Mutating a minibinder against a cytidyltransferase-like domain

The target is a cytidyltransferase-like domain-containing protein, and the binder is a 91-residue miniprotein. Every structure and binding effect described here is computed rather than measured.

Target sequence: MMNPLERLNALPEEITRTFHSDFLFLIGPDNIQHFPVRHWTHEQKLQELTKRFDHSLMVTTWQEHEVIYSPELPVFALIPKNINKK

Starting design: MKIILKRLSDGRAFFIIHLNADYYDEEDARLYAKFPGAIKFVYDPKKNVYEIIVDATGMSERKIKIRLMLVKGFSSFKISEPVEVEEIVEQ

This is the structural model for those sequences.
């Protein structure tokens, strides 16, 4: 399986242009889901992903987003960076 | 949710998206309406739906397929609404 950064860099610009900080994205091999999360803290987003994936999760960075993934899963998540924390 | 791809006889085309207001609050629906290409946002109280219109005039078939994939991907953690797609061509 291609790593998440390679998969993100291969996406058409029409798709990556839609990535927005008010959404959580689940990126599968054949689909993309996006969930409005504007009321959610960064911690709430991580808790939901931990519940959904039911695996140990790894984190990396792509542009203005965190990439949450597992090497055992074909789906990974894209959430905004936690840059407004004070 | 329901997605209608409407093609007019003068060559204009639109995606018309209906989000059931029982499943999506207004602020989330408005956030979705800012999605690239949205030109109108209206609440219909009789049908209890948010109607979102996206300009698709001049889009290639590839761009239409990509846009449909993105619109279909709009989701809620609360409840999944089935996605219904219809194409209408005006004479």
């Amino acid at each position: 399986m291609m790593n998440p950064l390679e998969r993100l860099n291969a996406l058409p610009e029409e798709i990556t242009r839609t990535f927005h900080s008010d959404f959580l994205f689940l990126i599968g091999p054949d689909n993309i889901q996006h969930f409005p999360v504007r009321h959610w803290t960064h911690e709430q987003k991580l808790q939901e992903l931990t519940k959904r994936f039911d695996h140990s999760l790894m984190v990396t960075t792509w542009q203005e987003h965190e990439v949450i993934y597992s090497p055992e899963l074909p789906v990974f998540a894209l959430i905004p960076k936690n840059i407004n924390k004070k | 949710m329901k997605i209608i791809l409407k093609r007019l006889s003068d060559g204009r085309a639109f995606f018309i998206i209906h989000l059931n207001a029982d499943y999506y609050d207004e602020e989330d629906a408005r956030l979705y309406a800012k999605f690239p290409g949205a030109i109108k946002f209206v609440y219909d109280p009789k049908k209890n739906v948010y109607e979102i219109i996206v300009d698709a005039t001049g889009m290639s078939e590839r761009k239409i397929k990509i846009r449909l994939m993105l619109v279909k991907g709009f989701s809620s953690f609360k409840i999944s609404e089935p996605v219904e797609v219809e194409e209408i061509v005006e004479q």

The starting design is modelled to grip with two helices and a loop. On its first helix, Glu27 and Asp28 form salt bridges with target Arg38, while Leu31, Tyr32 and Phe35 lie against a patch that includes target Thr18, Phe23 and His34. Its second helix rests on target Glu14 and Ile15. Binder Gly73 and Ser75 hydrogen-bond, backbone to backbone, with target His34, and binder Phe77 reaches toward target Trp40. Each round mutates the running best, initially this design.

Round 1. Under the E27D variant, interaction with the target is predicted to be essentially unaffected. The shorter acid keeps the salt bridge to target Arg38 but loses the packing against it and the hydrogen bond to target His39, which suggests those contacts matter little. The starting design stays.

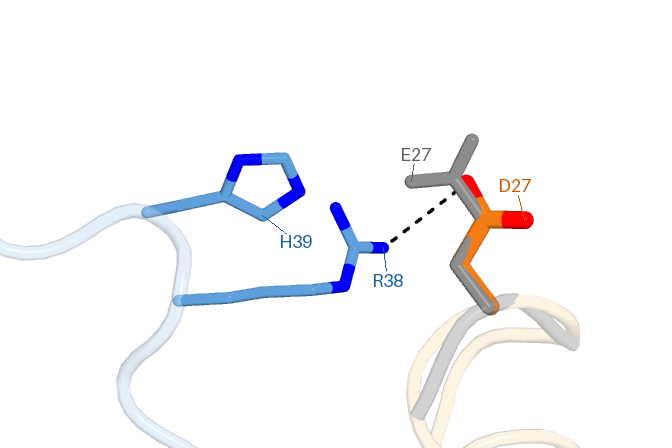
E27D beside target Arg38 and His39, with the old side chain gray, the new one orange and target residues blue. These views use one predicted model apiece and draw its polar contacts as dashes; the text counts only contacts that most of the models share.

Round 2. The L70A and S75Y variant probably binds the target worse. Binder Leu70 rests on target Ile15, and Ser75 lies against target Phe35. Alanine may leave a gap, or tyrosine may crowd the backbone pairing, but the variant has no reliable modelled placement to show which. Neither mutation is kept.

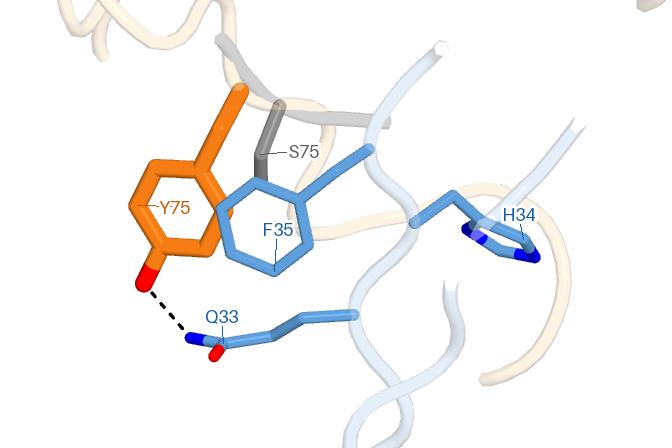
S75Y with target Gln33, His34 and Phe35.

Round 3. With S76M, predicted engagement of the target wanes, and the mutation is dropped. Binder loop residue Ser76 only grazes target Phe35, yet with methionine there the complex cannot be modelled with confidence. The lost contact explains little; perhaps the loop accommodates a long side chain poorly.

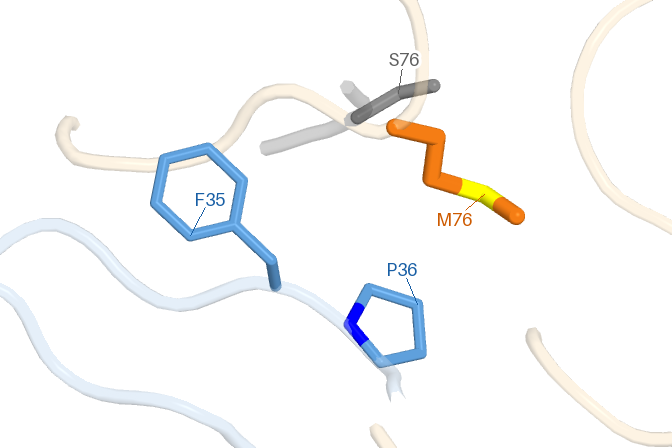
S76M near target Phe35 and Pro36.

Round 4. After L31S and Y32T, the binder is expected to lose affinity relative to the running best. Binder Leu31 covers target Asp22 and Phe23, and Tyr32 meets target His34. Small polar replacements plausibly strip the first helix of packing surface, though their placement is uncertain. Both are discarded.

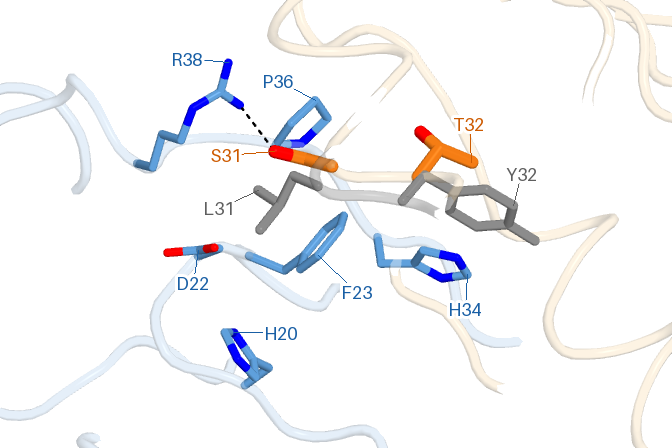
L31S and Y32T facing target Asp22, Phe23, His34 and Pro36.

Round 5. The Y32F and M69F mutant should, by prediction, bind far more avidly than the running best. Without its hydroxyl, the binder's ring at 32 extends its contacts from target His34 to Phe23 and Pro36. On the second helix, Phe69 keeps methionine's contact with target Ile15 and adds target Asn31 and Ile32. Broader nonpolar packing probably outweighs what binder Ile66 and Phe74 lose at target Ile15 and His34, respectively. The mutations cannot be credited separately, and both enter the running best.

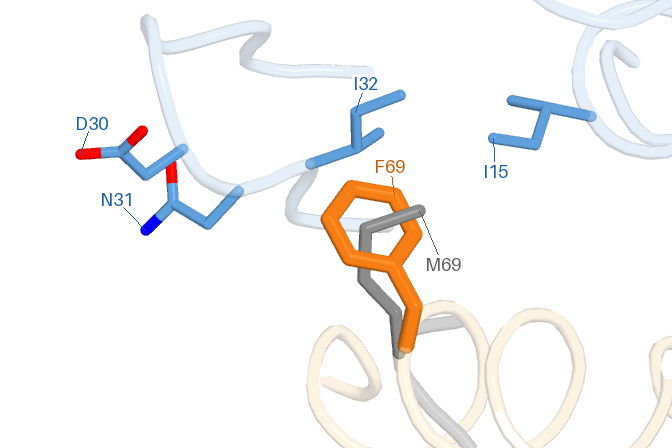
M69F among target Ile15, Asp30, Asn31 and Ile32.

Round 6. L70V and F77I on the binder: predicted binding is down against the running best. Valine retains target Thr18 but loses Leu70's contact with target Ile15 and its backbone hydrogen bond to target His34. Isoleucine at 77 still meets target Phe35, Trp40 and Glu48, but no longer Leu24 or Arg52. Shorter reach at either site could be responsible, and neither mutation stays.

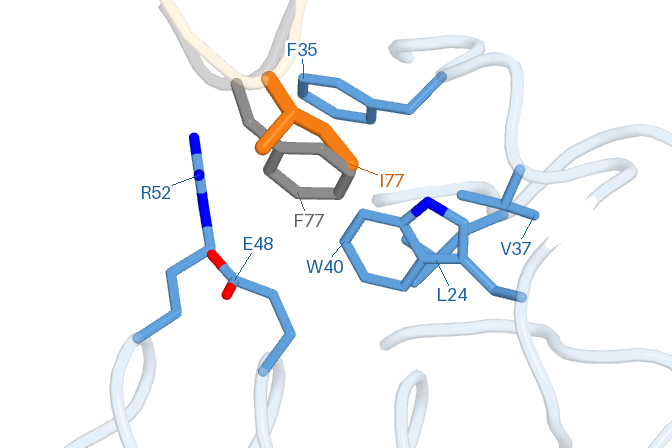
F77I with target Leu24, Phe35, Trp40, Glu48 and Arg52.

Round 7. Under the P36H and I79G variant, the modelled interaction is strongly favoured. Binder Pro36, on the first helix, has no lasting target contact, whereas histidine hydrogen-bonds to target His34. Loop position 79 makes no steady contact either way. Binder Phe74 gains packing on target Phe23, His34 and Pro36, while binder Leu31 and Phe32 leave target Phe23 and binder Glu27 stops packing against target Arg38. The new bond is an attractive explanation, but glycine's flexibility may also contribute. Both mutations are carried forward.

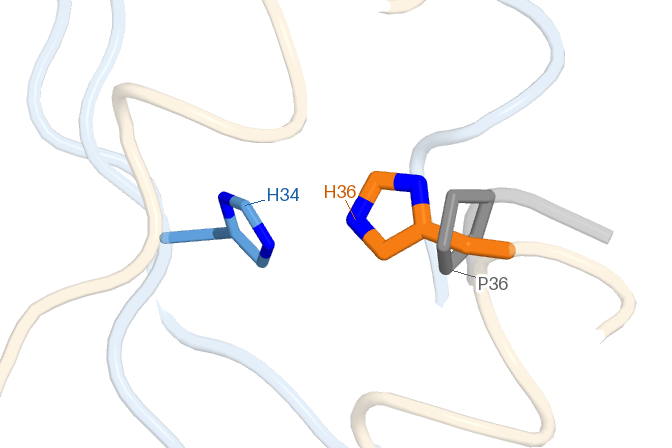
P36H beside target His34.

Round 8. The G73A variant probably binds the target much worse and is rejected. At the end of the binder's second helix, alanine keeps the backbone pairing with target His34 and now presses against that residue. Despite some new contacts nearby, binder His36 loses its hydrogen bond and binder Phe35 loses target Phe25. Even a methyl group appears enough to disturb this close fit.

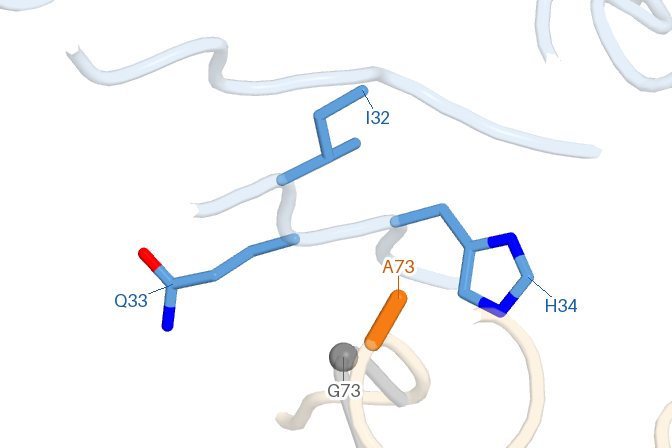
G73A against target Ile32, Gln33 and His34.

Round 9. With E27S and D28F, computed engagement falls sharply. Binder Glu27 hydrogen-bonds to target His39 and Asp28 touches target Pro36; the variant yields no trustworthy complex. Removing both acids near target Arg38, or adding a bulky ring, could account for this. The pair is dropped.

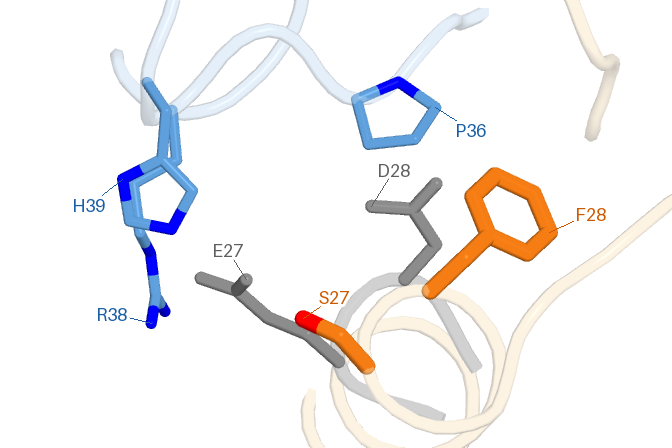
E27S and D28F near target Pro36, Arg38 and His39.

Round 10. After L70F and S76V, the binder shows a large predicted loss in affinity. The mutations replace a leucine resting on target Ile15 and a serine skimming target Phe35. A rigid ring or a branched loop residue may fit badly, but with no dependable model of the complex this remains conjecture. The running best stands.

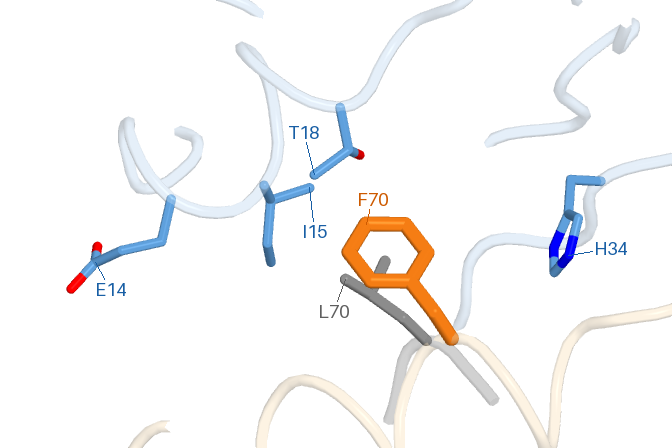
L70F with target Glu14, Ile15, Thr18 and His34.

Round 11. The D28A and S75I mutant is expected to bind far less avidly than the running best. Alanine only brushes target Pro36, where aspartate packs against it. Isoleucine preserves the backbone pairing with target His34 but trades serine's hydrogen bond to target Gln33 for packing. Binder His36 also loses its hydrogen bond. The lost polar interactions may be the cost, and neither mutation is retained.

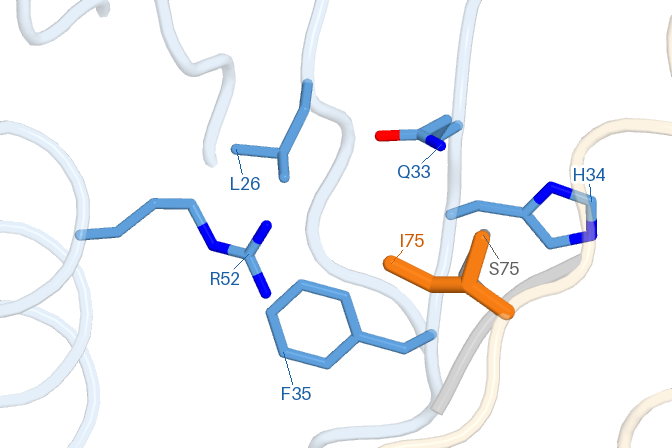
S75I beside target Gln33, His34 and Phe35.

Round 12. F35D and I66W on the binder: predicted binding is far down, so both are discarded. Binder Phe35 nestles among target Thr18, Phe23, Phe25 and His34, a largely aromatic site likely to disfavour a buried charge. Tryptophan also adds bulk where Ile66 meets target Glu14. The variant's position on the target is unresolved.

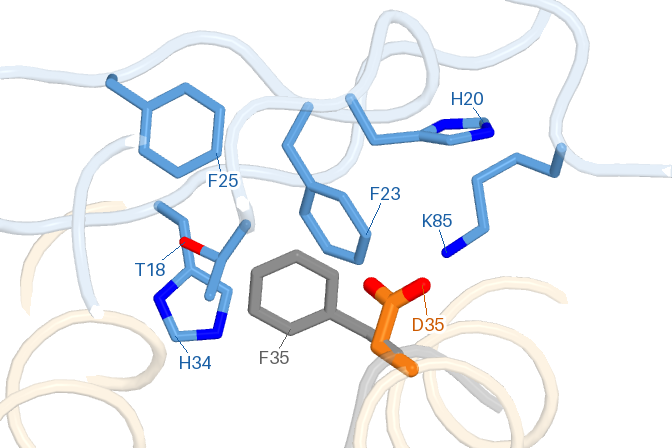
F35D, laid onto the earlier design's pose, among target Thr18, Phe23, Phe25 and His34.

Round 13. Under the L31I variant, interaction with the target is predicted to be strongly disfavoured. Isoleucine keeps leucine's contact with target Arg38 but exchanges target Asp22 for Phe23, and binder His36 loses its hydrogen bond. The two side chains are isomers, so shape is the likely issue: branching near the backbone may shift how the helix sits. Leu31 stays.

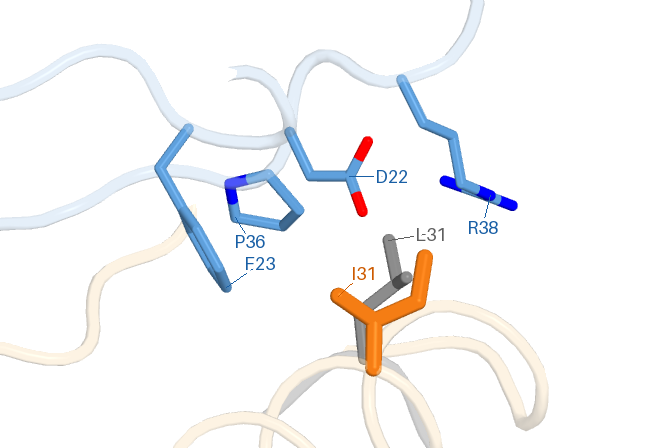
L31I with target Asp22, Phe23, Pro36 and Arg38.

Round 14. The I39K variant probably binds about as well as the running best. Position 39 lies on the binder's third strand, where neither side chain steadily touches the target, so the added charge presumably has little to act on. It is not adopted.

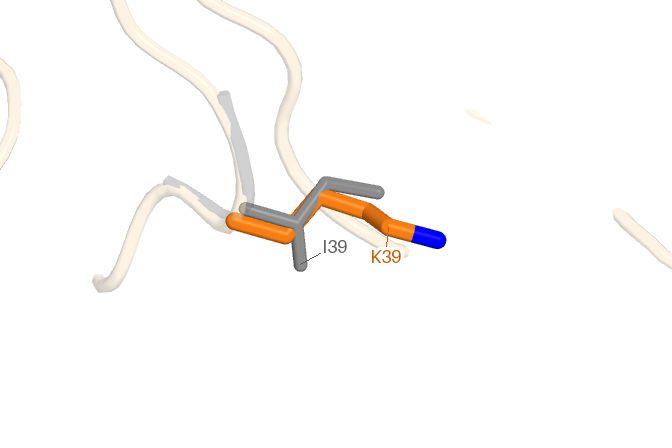
I39K, with no target residue close enough to be drawn.

Round 15. With F35K and F69M, modelled engagement wanes greatly. Lysine retains target Thr18 and Phe23 but loses Phe25 and His34, while methionine holds target Ile15 without Asn31 or Ile32. Binder Glu27 and His36 lose their hydrogen bonds. Binder Asp25 and Asp28 gain salt bridges to target Arg38, which apparently cannot offset these losses. Both phenylalanines remain.

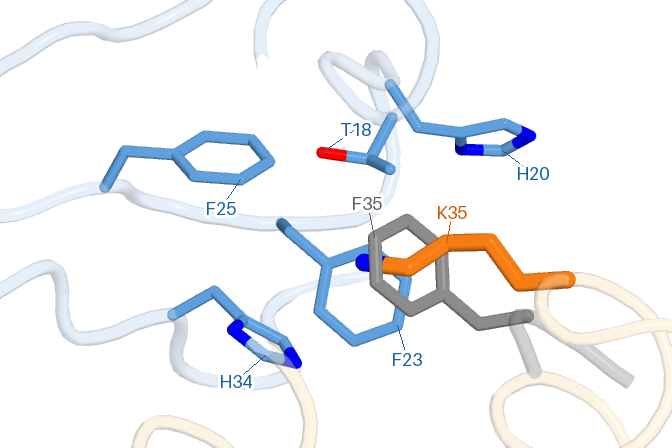
F35K among target Thr18, Phe23, Phe25 and His34.

Round 16. After F74I, the binder shows a predicted gain in affinity over the running best. In the loop, isoleucine keeps target His34 and gives up target Phe23 and Pro36, while binder Phe32 gains packing on all of them. The two rings may have been competing for one surface, which the smaller residue now frees. F74I joins the running best.

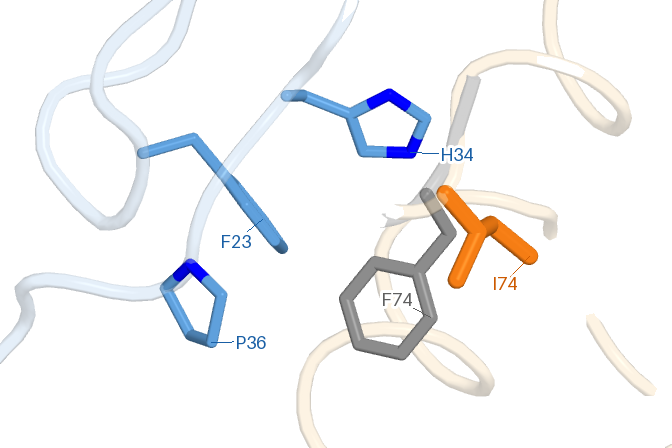
F74I beside target Phe23, His34 and Pro36.

Round 17. The S76D and F77M mutant is predicted to bind less avidly than the running best. Aspartate, like serine, scarcely reaches target Phe35. Methionine keeps target Phe35, Trp40 and Glu48 but loses Arg52, as isoleucine does in round 6. The missing ring or the new charge could be responsible, and both mutations are dropped.

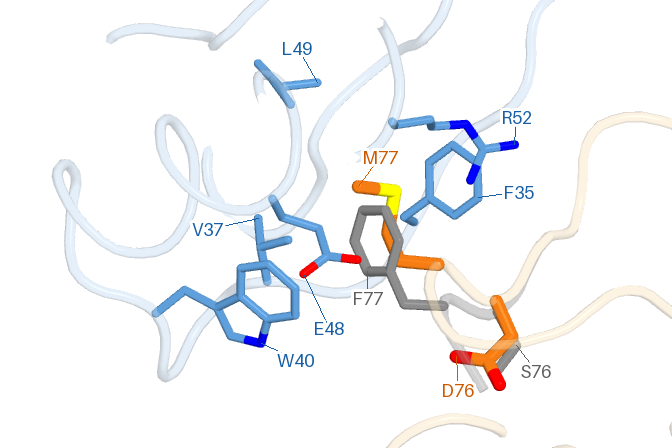
F77M and S76D near target Phe35, Trp40, Glu48 and Arg52.

Round 18. E27Q and R62Q on the binder: predicted binding is roughly flat. Glutamine at 27 loses the hydrogen bond to target His39, and glutamine at 62, on the second helix, loses the salt bridge to target Glu14. These polar contacts seem dispensable, perhaps because water competes for them. The running best is unchanged.

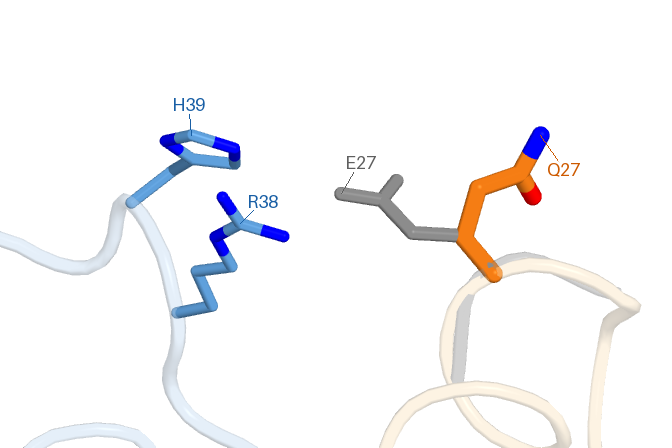
E27Q near target Arg38 and His39.

Round 19. Under the L70R and S76G variant, the computed interaction is about the same. Arginine leans on target Thr18 instead of Ile15, and glycine still just grazes target Phe35. Binder Leu31 gains target Pro36, and binder Phe77 gains target Val37. Leucine is thus not indispensable at 70, at least alongside Gly76. Neither mutation is carried forward.

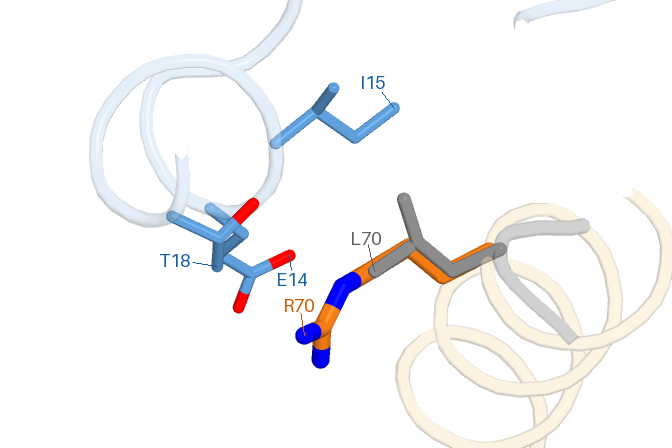
L70R with target Glu14, Ile15 and Thr18.

The best design overall comes from round 16 and carries Y32F, P36H, M69F, F74I and I79G. It is predicted to bind far better than the start, with a confidently modelled interface.

Final design: MKIILKRLSDGRAFFIIHLNADYYDEEDARLFAKFHGAIKFVYDPKKNVYEIIVDATGMSERKIKIRLFLVKGISSFKGSEPVEVEEIVEQ

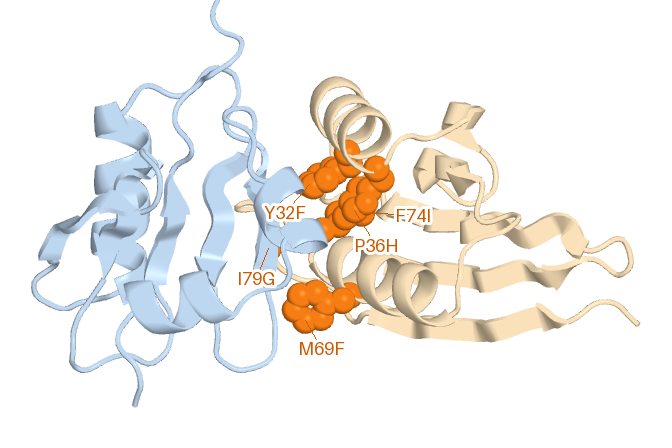
The final complex, with the target pale blue, the binder pale orange and side chains that differ from the start as orange spheres.

The predictions favour a binder that surrounds target His34. Binder Gly73 and Ser75 pair with its backbone, with glycine preferred for the close fit and serine also bonding to target Gln33. Binder His36 adds a hydrogen bond to target His34, which disappears in several of the largest predicted losses.

Around this centre, the models favour phenylalanine at binder positions 32 and 35 for the patch around target Phe23, at 69 for target Ile15 and Ile32, and at 77 for target Trp40 and Arg52, although each was tested only in paired mutations. Single mutations support leucine over isoleucine at 31, isoleucine over phenylalanine at 74, and serine over methionine at 76.

Binder positions 27, 39 and 62 tolerate some substitutions, while the evidence at 70 is mixed. The predictions argue against adding a side chain at 73 or enlarging residue 76 and, less directly, against charge at 35, replacing Asp28 or bulk at 75.